The target is a flavodoxin from Paraliobacillus, possibly a single domain of the protein. Its site is a mostly acidic surface of helix and loops, with several exposed aromatic and methionine side chains.

Target sequence: MESITILYASMTGNTEEIAEIIESYIEKQGIKVERFQIGFDGFEVEQLFETDGVLIGTYTDGDGDLPFEAEDLYDELEELDLTGIPFGLFGSCDSMYTFYGGAIDSFETLVKECGANIVVPTLKIELSPEIEDIKTCESFAATFIEKSQK

Starting minibinder sequence: MSRSELIERDERIMEELSEQIEPLYEILRELKKLKKKIDKKEYEEEKKYLLDIMMPLKIRRFRVFRRYVRRLQ

Structure prediction before any mutation:
């Protein structure tokens, strides 16, 4: 495993912090990480076929919706055959909302329908990662690495 | 200022922020209809520009919403 791509959408910085913890762990294992903020960084979906695994992180907008900035990525992925590509999903959630992590679930359902291999349980962190959550984020990254290697 | 007056103030602040956010969403939706009709670099730059305006408003509205919910409890 030589490289992992992280795509994330973040509003208040919570999802970005999760992505940073995951990235730091993966880099310490000697694996290259390319991290892109959805809607703000240039990213071409064709790059997904040049990486050894993909992590998608997002927050959920009101009513359980995708953030607007994530809609283009969702639409573009929907047109791809992702067969055999290892995926993992993560994000920051807020239990004050009825639709806990709905945008994360939407991406999870989508990539499964496109043939992706989701190799780790989806990671949902309440609000900002606390010290206990760092271990959870690192375990998620470790499982992703392990299960993405055949 | 009473607790009920603070709650009503939060409601007004969220409403004012929503009145600023919704037109930006509508502009972004119209821009998305043009995605395949305009230069890809130009599309992405305009999308980023509008998102950069909208995101601070969404963050402020979210933070006011959290304060409002705490005041209702």
């Amino acid at each position: 495993m030589e490289s992992i791509t992280i795509l994330y959408a973040s509003m208040t910085g919570n999802t970005e912090e999760i992505a940073e913890i995951i990235e730091s762990y993966i880099e310490k294992q000697g694996i290259k990480v390319e991290r892109f903020q959805i809607g703000f960084d240039g990213f071409e979906v064709e790059q997904l076929f040049e990486t050894d695994g993909v992590l998608i992180g997002t927050y959920t907008d009101g009513d359980g919706d995708l953030p607007f900035e994530a809609e283009d990525l969702y639409d573009e992925l929907e047109e791809l055959d992702l067969t055999g590509i290892p995926f993992g999903l993560f994000g920051s959630c807020d239990s004050m909302y009825t639709f806990y992590g709905g945008a994360i679930d939407s991406f999870e359902t989508l990539v499964k329908e496109c043939g992706a291999n989701i190799v780790v349980p989806t990671l949902k962190i309440e609000l900002s990662p606390e010290i206990e959550d760092i271990k959870t984020c690192e375990s998620f990254a470790a499982t992703f690495i392990e299960k993405s290697q055949k | 200022m009473s607790r009920s007056e603070l709650i009503e103030r939060d409601e007004r602040i969220m409403e004012e922020l929503s009145e600023q956010i919704e037109p930006l969403y509508e502009i972004l939706r119209e821009l998305k209809k043009l995605k395949k009709k305009i230069d890809k670099k130009e599309y992405e730059e305009e999308k980023k520009y509008l998102l950069d305006i909208m995101m601070p408003l969404k963050i402020r509205r979210f933070r006011v919403f959290r304060r409002y919910v705490r005041r209702l409890q």

All structures and binding changes described here come from computational prediction, and none has been measured.

The binder's first helix lies against target Phe68, Glu71, Asp72, Asp75 and Glu76. Its second helix runs from target Glu44 and Asp72, past Phe40 and Met11, to Met96 and Tyr97. Each candidate is built on and compared with the reference, the best design so far, which is initially the starting sequence.

The first candidate has alanine in place of Lys48, and predicted binding is essentially unchanged. Like the lysine, the alanine rests against target Phe40, suggesting that this contact does not need a long, charged side chain. An unfavorable approach of binder Glu44 to target Asp72 disappears without evident benefit. The reference stays.

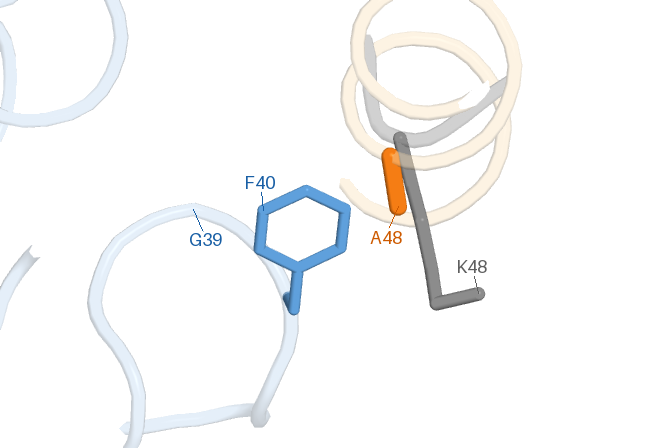
Alanine in place of Lys48 near target Gly39 and Phe40, with the old side chain gray, the new one orange and target residues blue. Throughout, dashed lines are the polar contacts of just the one model drawn; some don't hold up in repeat predictions, and the text doesn't count them.

Isoleucine in place of Leu28, together with leucine in place of Phe65, reduces predicted affinity. Leu28 lies against target Phe68, whereas isoleucine, which branches closer to the backbone, makes no lasting contact. Leu65 keeps the contact with target Tyr97 and adds Met96, while binder Met54 reaches Phe68. The lost Leu28 contact may outweigh these gains, but the two mutations cannot be separated. Neither is kept.

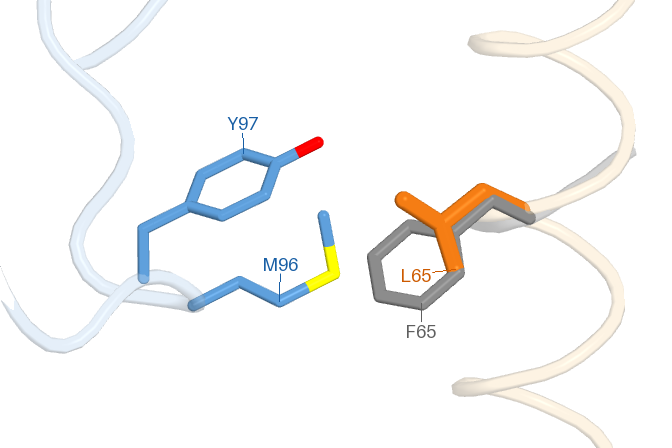
Leucine in place of Phe65, with target Met96 and Tyr97.

By the model's reckoning, the candidate with phenylalanine in place of Lys32 is a far weaker binder than the reference. The lysine forms salt bridges with target Glu71 and Asp75; with phenylalanine, the binder cannot be placed reliably on the target. A bulky, uncharged ring probably suits these carboxylates poorly, and Lys32 stays.

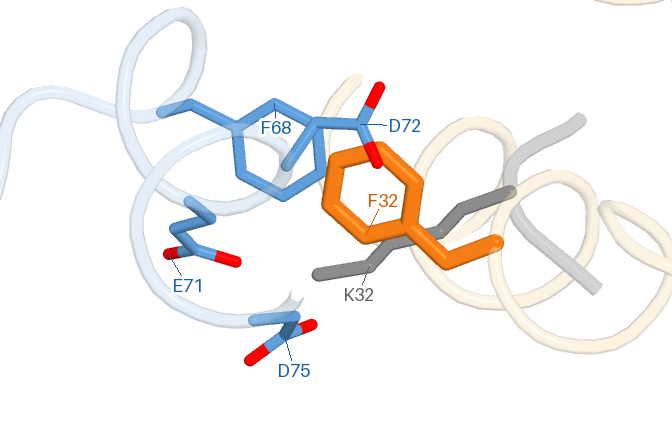
Phenylalanine in place of Lys32, with target Phe68, Glu71, Asp72 and Asp75.

According to the structural model, glutamate in place of Phe62 increases binding. The phenylalanine lies against target Met11, Thr12 and Tyr97. The glutamate keeps only the Met11 contact and sits near the like-charged Asp94, so the contacts do not explain the gain. This candidate becomes the reference, and Glu62 is carried forward.

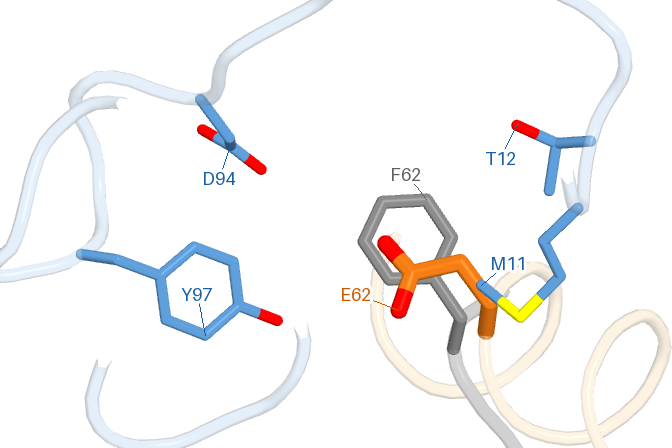
Glutamate in place of Phe62, with target Met11, Thr12, Asp94 and Tyr97.

With leucine in place of Val69, predicted binding stays about level with the reference. Both side chains make nonpolar contact with target Met96, and the extra carbon finds no new partner. This end of the interface appears to accept either size, and valine is retained.

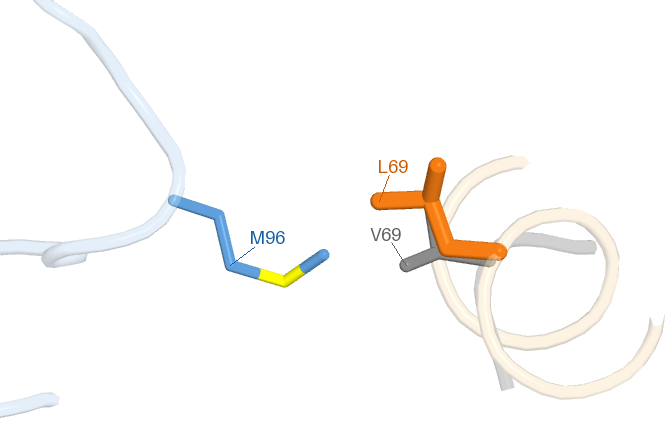
Leucine in place of Val69, with target Met96.

Substituting glutamine in place of Leu51 sharply reduces predicted affinity. The leucine fits against target Gly39, Phe40 and Glu69, but the glutamine touches only Glu69, and binder Lys48 also loses contact with Phe40. A polar amide is likely a poor replacement for hydrocarbon against this glycine and aromatic ring. The mutation is discarded.

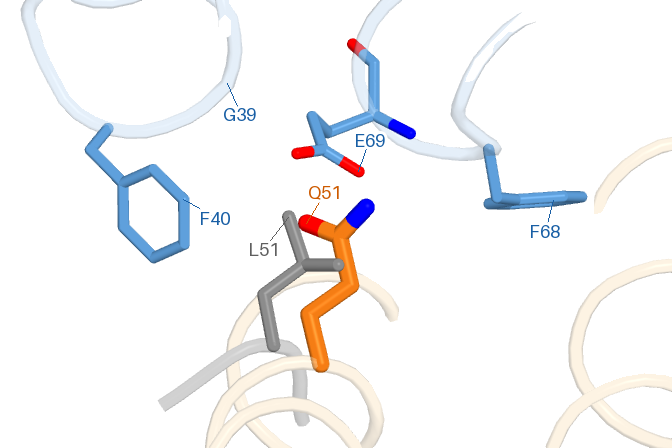
Glutamine in place of Leu51, with target Gly39, Phe40, Phe68 and Glu69.

The model rates a candidate with valine in place of Met55 and isoleucine in place of Arg66 as a much weaker binder. Met55 rests on target Met11, while the shorter valine only grazes Met11, Phe40 and Glu69. In the reference, Arg66 forms a salt bridge with target Asp94 and lies against Leu127; isoleucine holds neither. Loss of reach at either position, or loss of the charge, could be responsible. Both mutations are dropped.

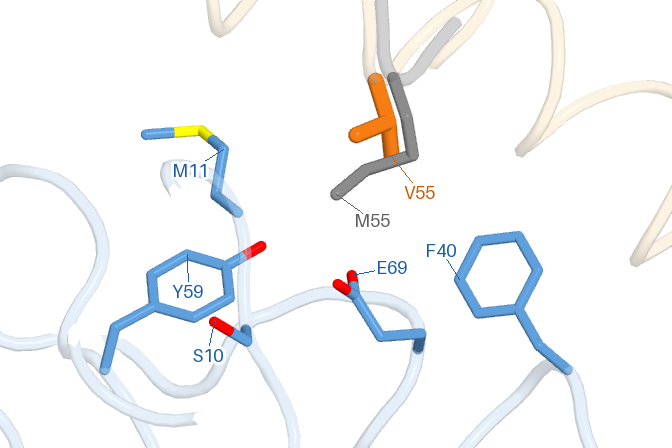
Valine in place of Met55, with target Ser10, Met11, Phe40, Tyr59 and Glu69.

In the structural model, glutamate in place of Arg29 combined with valine in place of Lys58 greatly decreases binding. Position 29 still touches target Phe68, but its salt bridge with Glu71 becomes a pairing of like charges. Lys58 lies along target Met11, hydrogen-bonds to Tyr59 and pairs with Asp61, whereas valine merely brushes Met11. Each mutation removes a positive charge facing an acidic residue, so both plausibly contribute. The reference is unchanged.

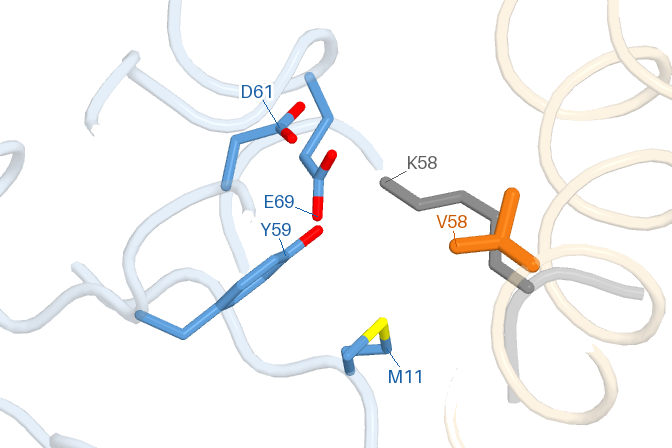
Valine in place of Lys58, with target Met11, Tyr59, Asp61 and Glu69.

For isoleucine in place of Leu51 and methionine in place of Lys58, predicted binding deteriorates. Ile51 keeps the leucine's partners and adds target Phe68, which binder Met54, Met55 and Met58 now touch as well. Met58 also keeps Met11 but cannot bond to Tyr59 or Asp61 as the lysine does. The added nonpolar contact apparently fails to compensate, although a poorer fit of isoleucine is also possible. Neither mutation is adopted.

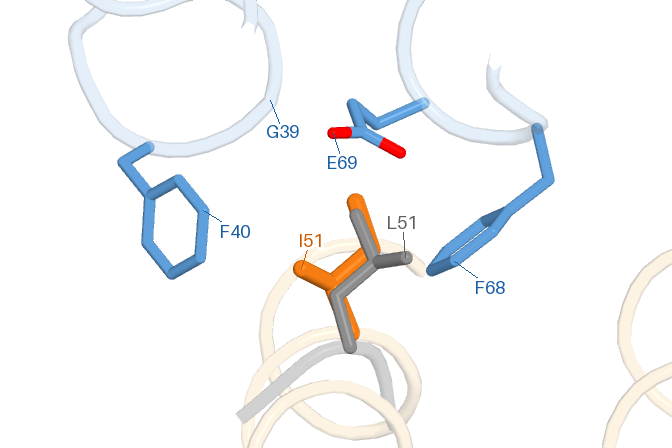
Isoleucine in place of Leu51, with target Gly39, Phe40, Phe68 and Glu69.

Tyrosine in place of Leu28 lowers predicted affinity. Both residues lie against target Phe68, and binder Leu51 and Met54 now reach that ring too. No lost contact accounts for the decline, though the larger side chain may alter how the helices sit. Leu28 remains.

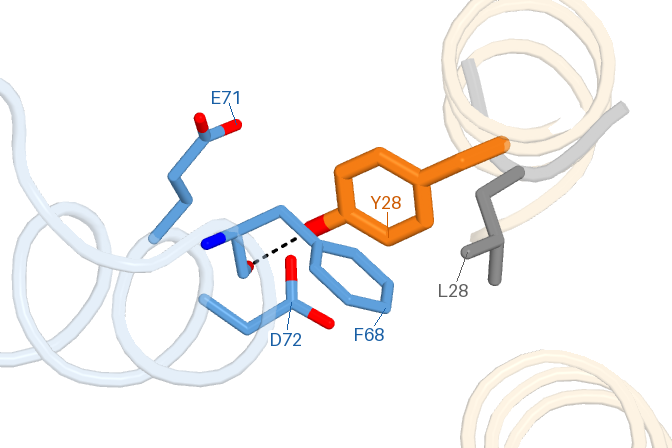
Tyrosine in place of Leu28, with target Phe68, Glu71 and Asp72.

As modelled, the candidate with methionine in place of Lys32 and leucine in place of Arg66 is a weaker binder than the reference. Met32 gives up the salt bridges with target Glu71 and Asp75 and settles against Phe68. Leu66 loses the arginine's hold on Asp94 and Leu127, only skimming Asp94 and Met96. Charge pairing is lost at both ends of the site, a likely cause of the decline, and the candidate is set aside.

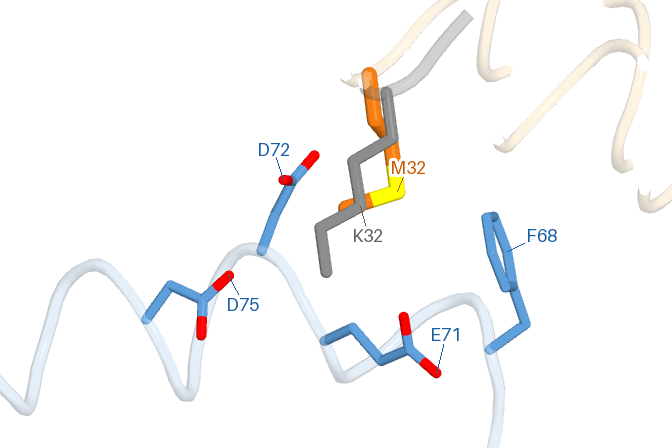
Methionine in place of Lys32, with target Phe68, Glu71, Asp72 and Asp75.

According to the model, glutamate in place of Arg29 with lysine in place of Leu51 decreases binding severely. No dependable bound arrangement emerges, so the new contacts are unknown. In the reference, Arg29 engages target Phe68 and Glu71, and Leu51 covers Gly39, Phe40 and Glu69. Reversing one charge and introducing another at a largely nonpolar contact could each be disruptive. Neither is carried forward.

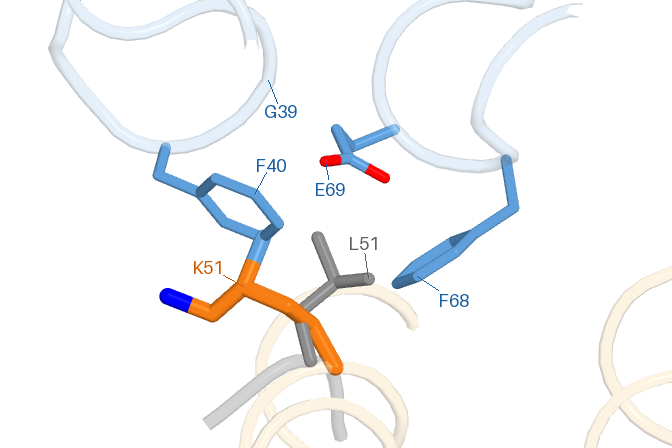
Lysine in place of Leu51, with target Gly39, Phe40, Phe68 and Glu69.

With methionine in place of Lys58 and leucine in place of Arg66, predicted binding falls below that of the reference. Met58 preserves the contact with target Met11 but not the bonds to Tyr59 and Asp61, and Leu66 loses both Asp94 and Leu127. Binder Glu44 also approaches the like-charged target Glu76. The result again suggests that nonpolar side chains substitute poorly for basic ones beside these aspartates, without showing which matters more. The reference stands.

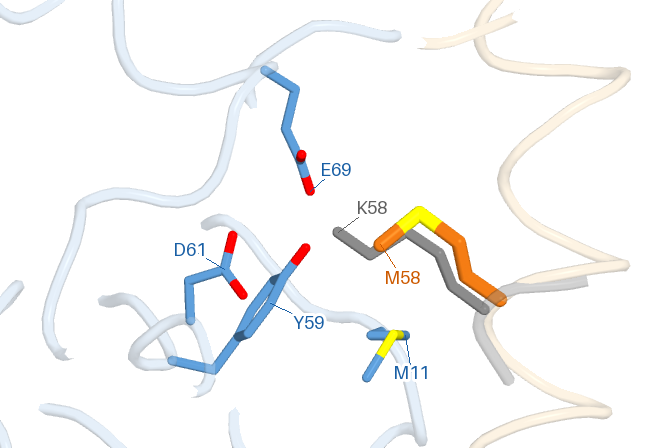
Methionine in place of Lys58, with target Met11, Tyr59, Asp61 and Glu69.

Aspartate in place of Tyr49 is about neutral with respect to predicted affinity. Neither residue makes sustained contact with the target, which probably explains why so large a chemical change matters so little. Tyr49 is retained.

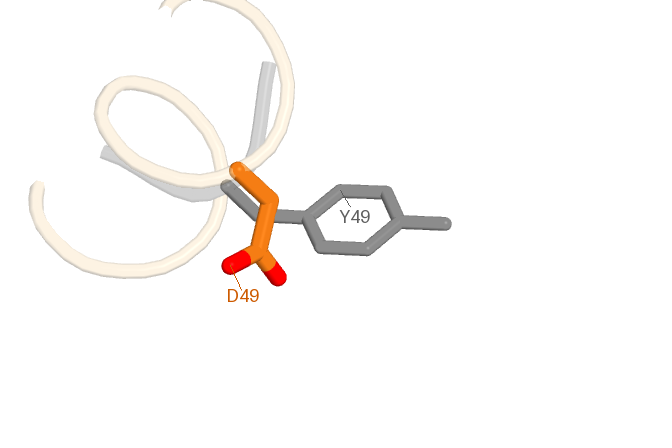
Aspartate in place of Tyr49, with no target residue near enough to be drawn.

The model judges the candidate with phenylalanine in place of Leu51 a weaker binder. The ring touches the same target residues as the leucine, Gly39, Phe40 and Glu69, but binder Lys48 loses its contact with Phe40, as it does with glutamine here. Shape therefore seems to matter at position 51 as well as nonpolar character. Leucine stays.

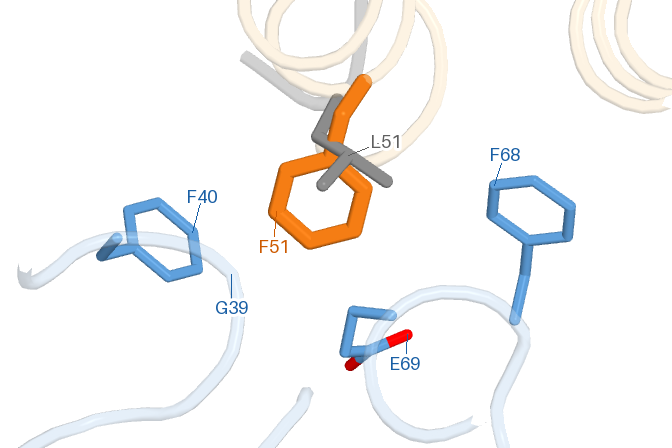
Phenylalanine in place of Leu51, with target Gly39, Phe40, Phe68 and Glu69.

The structural model indicates that serine in place of Lys32 decreases binding. The short, neutral serine forms no salt bridge with target Glu71 or Asp75 and has only glancing contact with Phe68. Because small and large replacements both fare worse, the lysine's charge and reach are probably what count, and the extra bulk of phenylalanine may explain its steeper loss. The mutation is not kept.

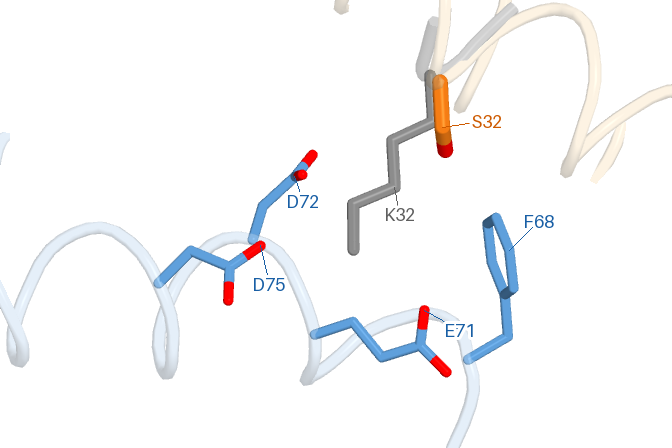
Serine in place of Lys32, with target Phe68, Glu71, Asp72 and Asp75.

For lysine in place of Asp52 and glutamine in place of Met54, predicted binding improves on the reference. Position 52 lies against target Phe40 before and after, while position 54 has no persistent contact in either form. Binder Lys48 gains a hydrogen bond to the backbone of Phe40. That bond may help, as may exchanging a negative charge for a positive one near an acidic target, but neither mutation is tested alone. Both are carried forward.

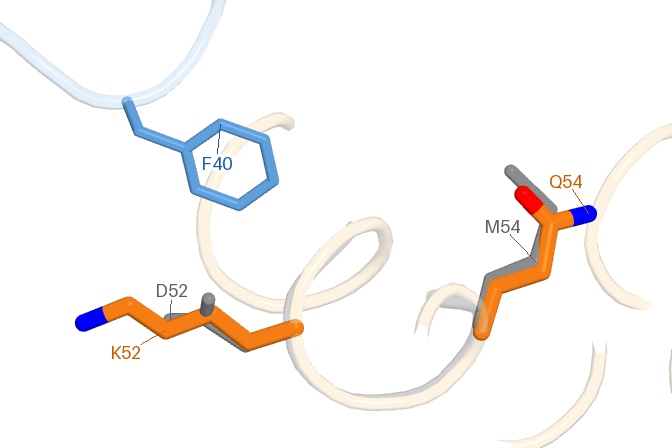
Lysine in place of Asp52 and glutamine in place of Met54, with target Phe40.

The best design overall thus carries Lys52, Gln54 and Glu62, and is predicted to bind better than the starting design, with a confidently modelled interface. In this complex Glu62 touches target Met11 and Thr12 and hydrogen-bonds to Tyr97, although it remains close to Asp94.

Final sequence: MSRSELIERDERIMEELSEQIEPLYEILRELKKLKKKIDKKEYEEEKKYLLKIQMPLKIRRERVFRRYVRRLQ

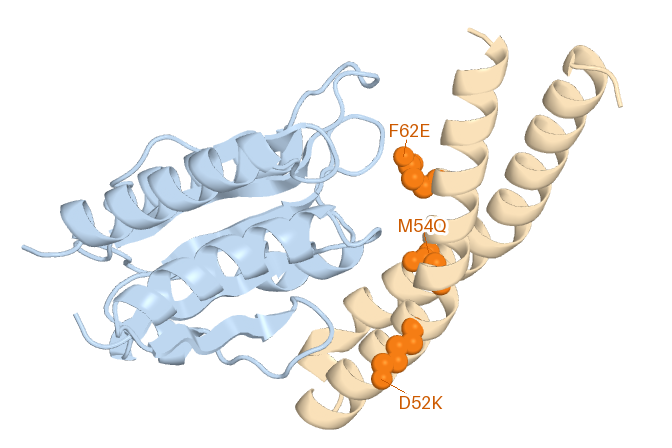
The whole final complex, with the target pale blue, the binder pale orange and side chains that differ from the start as orange spheres.

The predictions favor a binder that meets this target's carboxylates with long, basic side chains. The clearest case is binder Lys32, facing target Glu71 and Asp75. Paired mutations also support Lys58 at target Tyr59 and Asp61, Arg66 at Asp94 and, less firmly, Arg29 near Glu71. Binder Lys35, Lys40 and Lys47 form further salt bridges but are untested.

Among the nonpolar contacts, the predictions favor leucine at binder position 51 against target Gly39 and Phe40, leucine at 28 against Phe68 and, on paired evidence, methionine at 55 against Met11. Glutamate is preferred to phenylalanine at 62, and Lys52 with Gln54 to the original pair, while positions 48, 49 and 69 tolerate the replacements tried. The predictions argue against removing or reversing the positive charges that form salt bridges, placing polar residues at 51, enlarging either leucine to an aromatic ring, or trading salt bridges for more contact with target Phe68.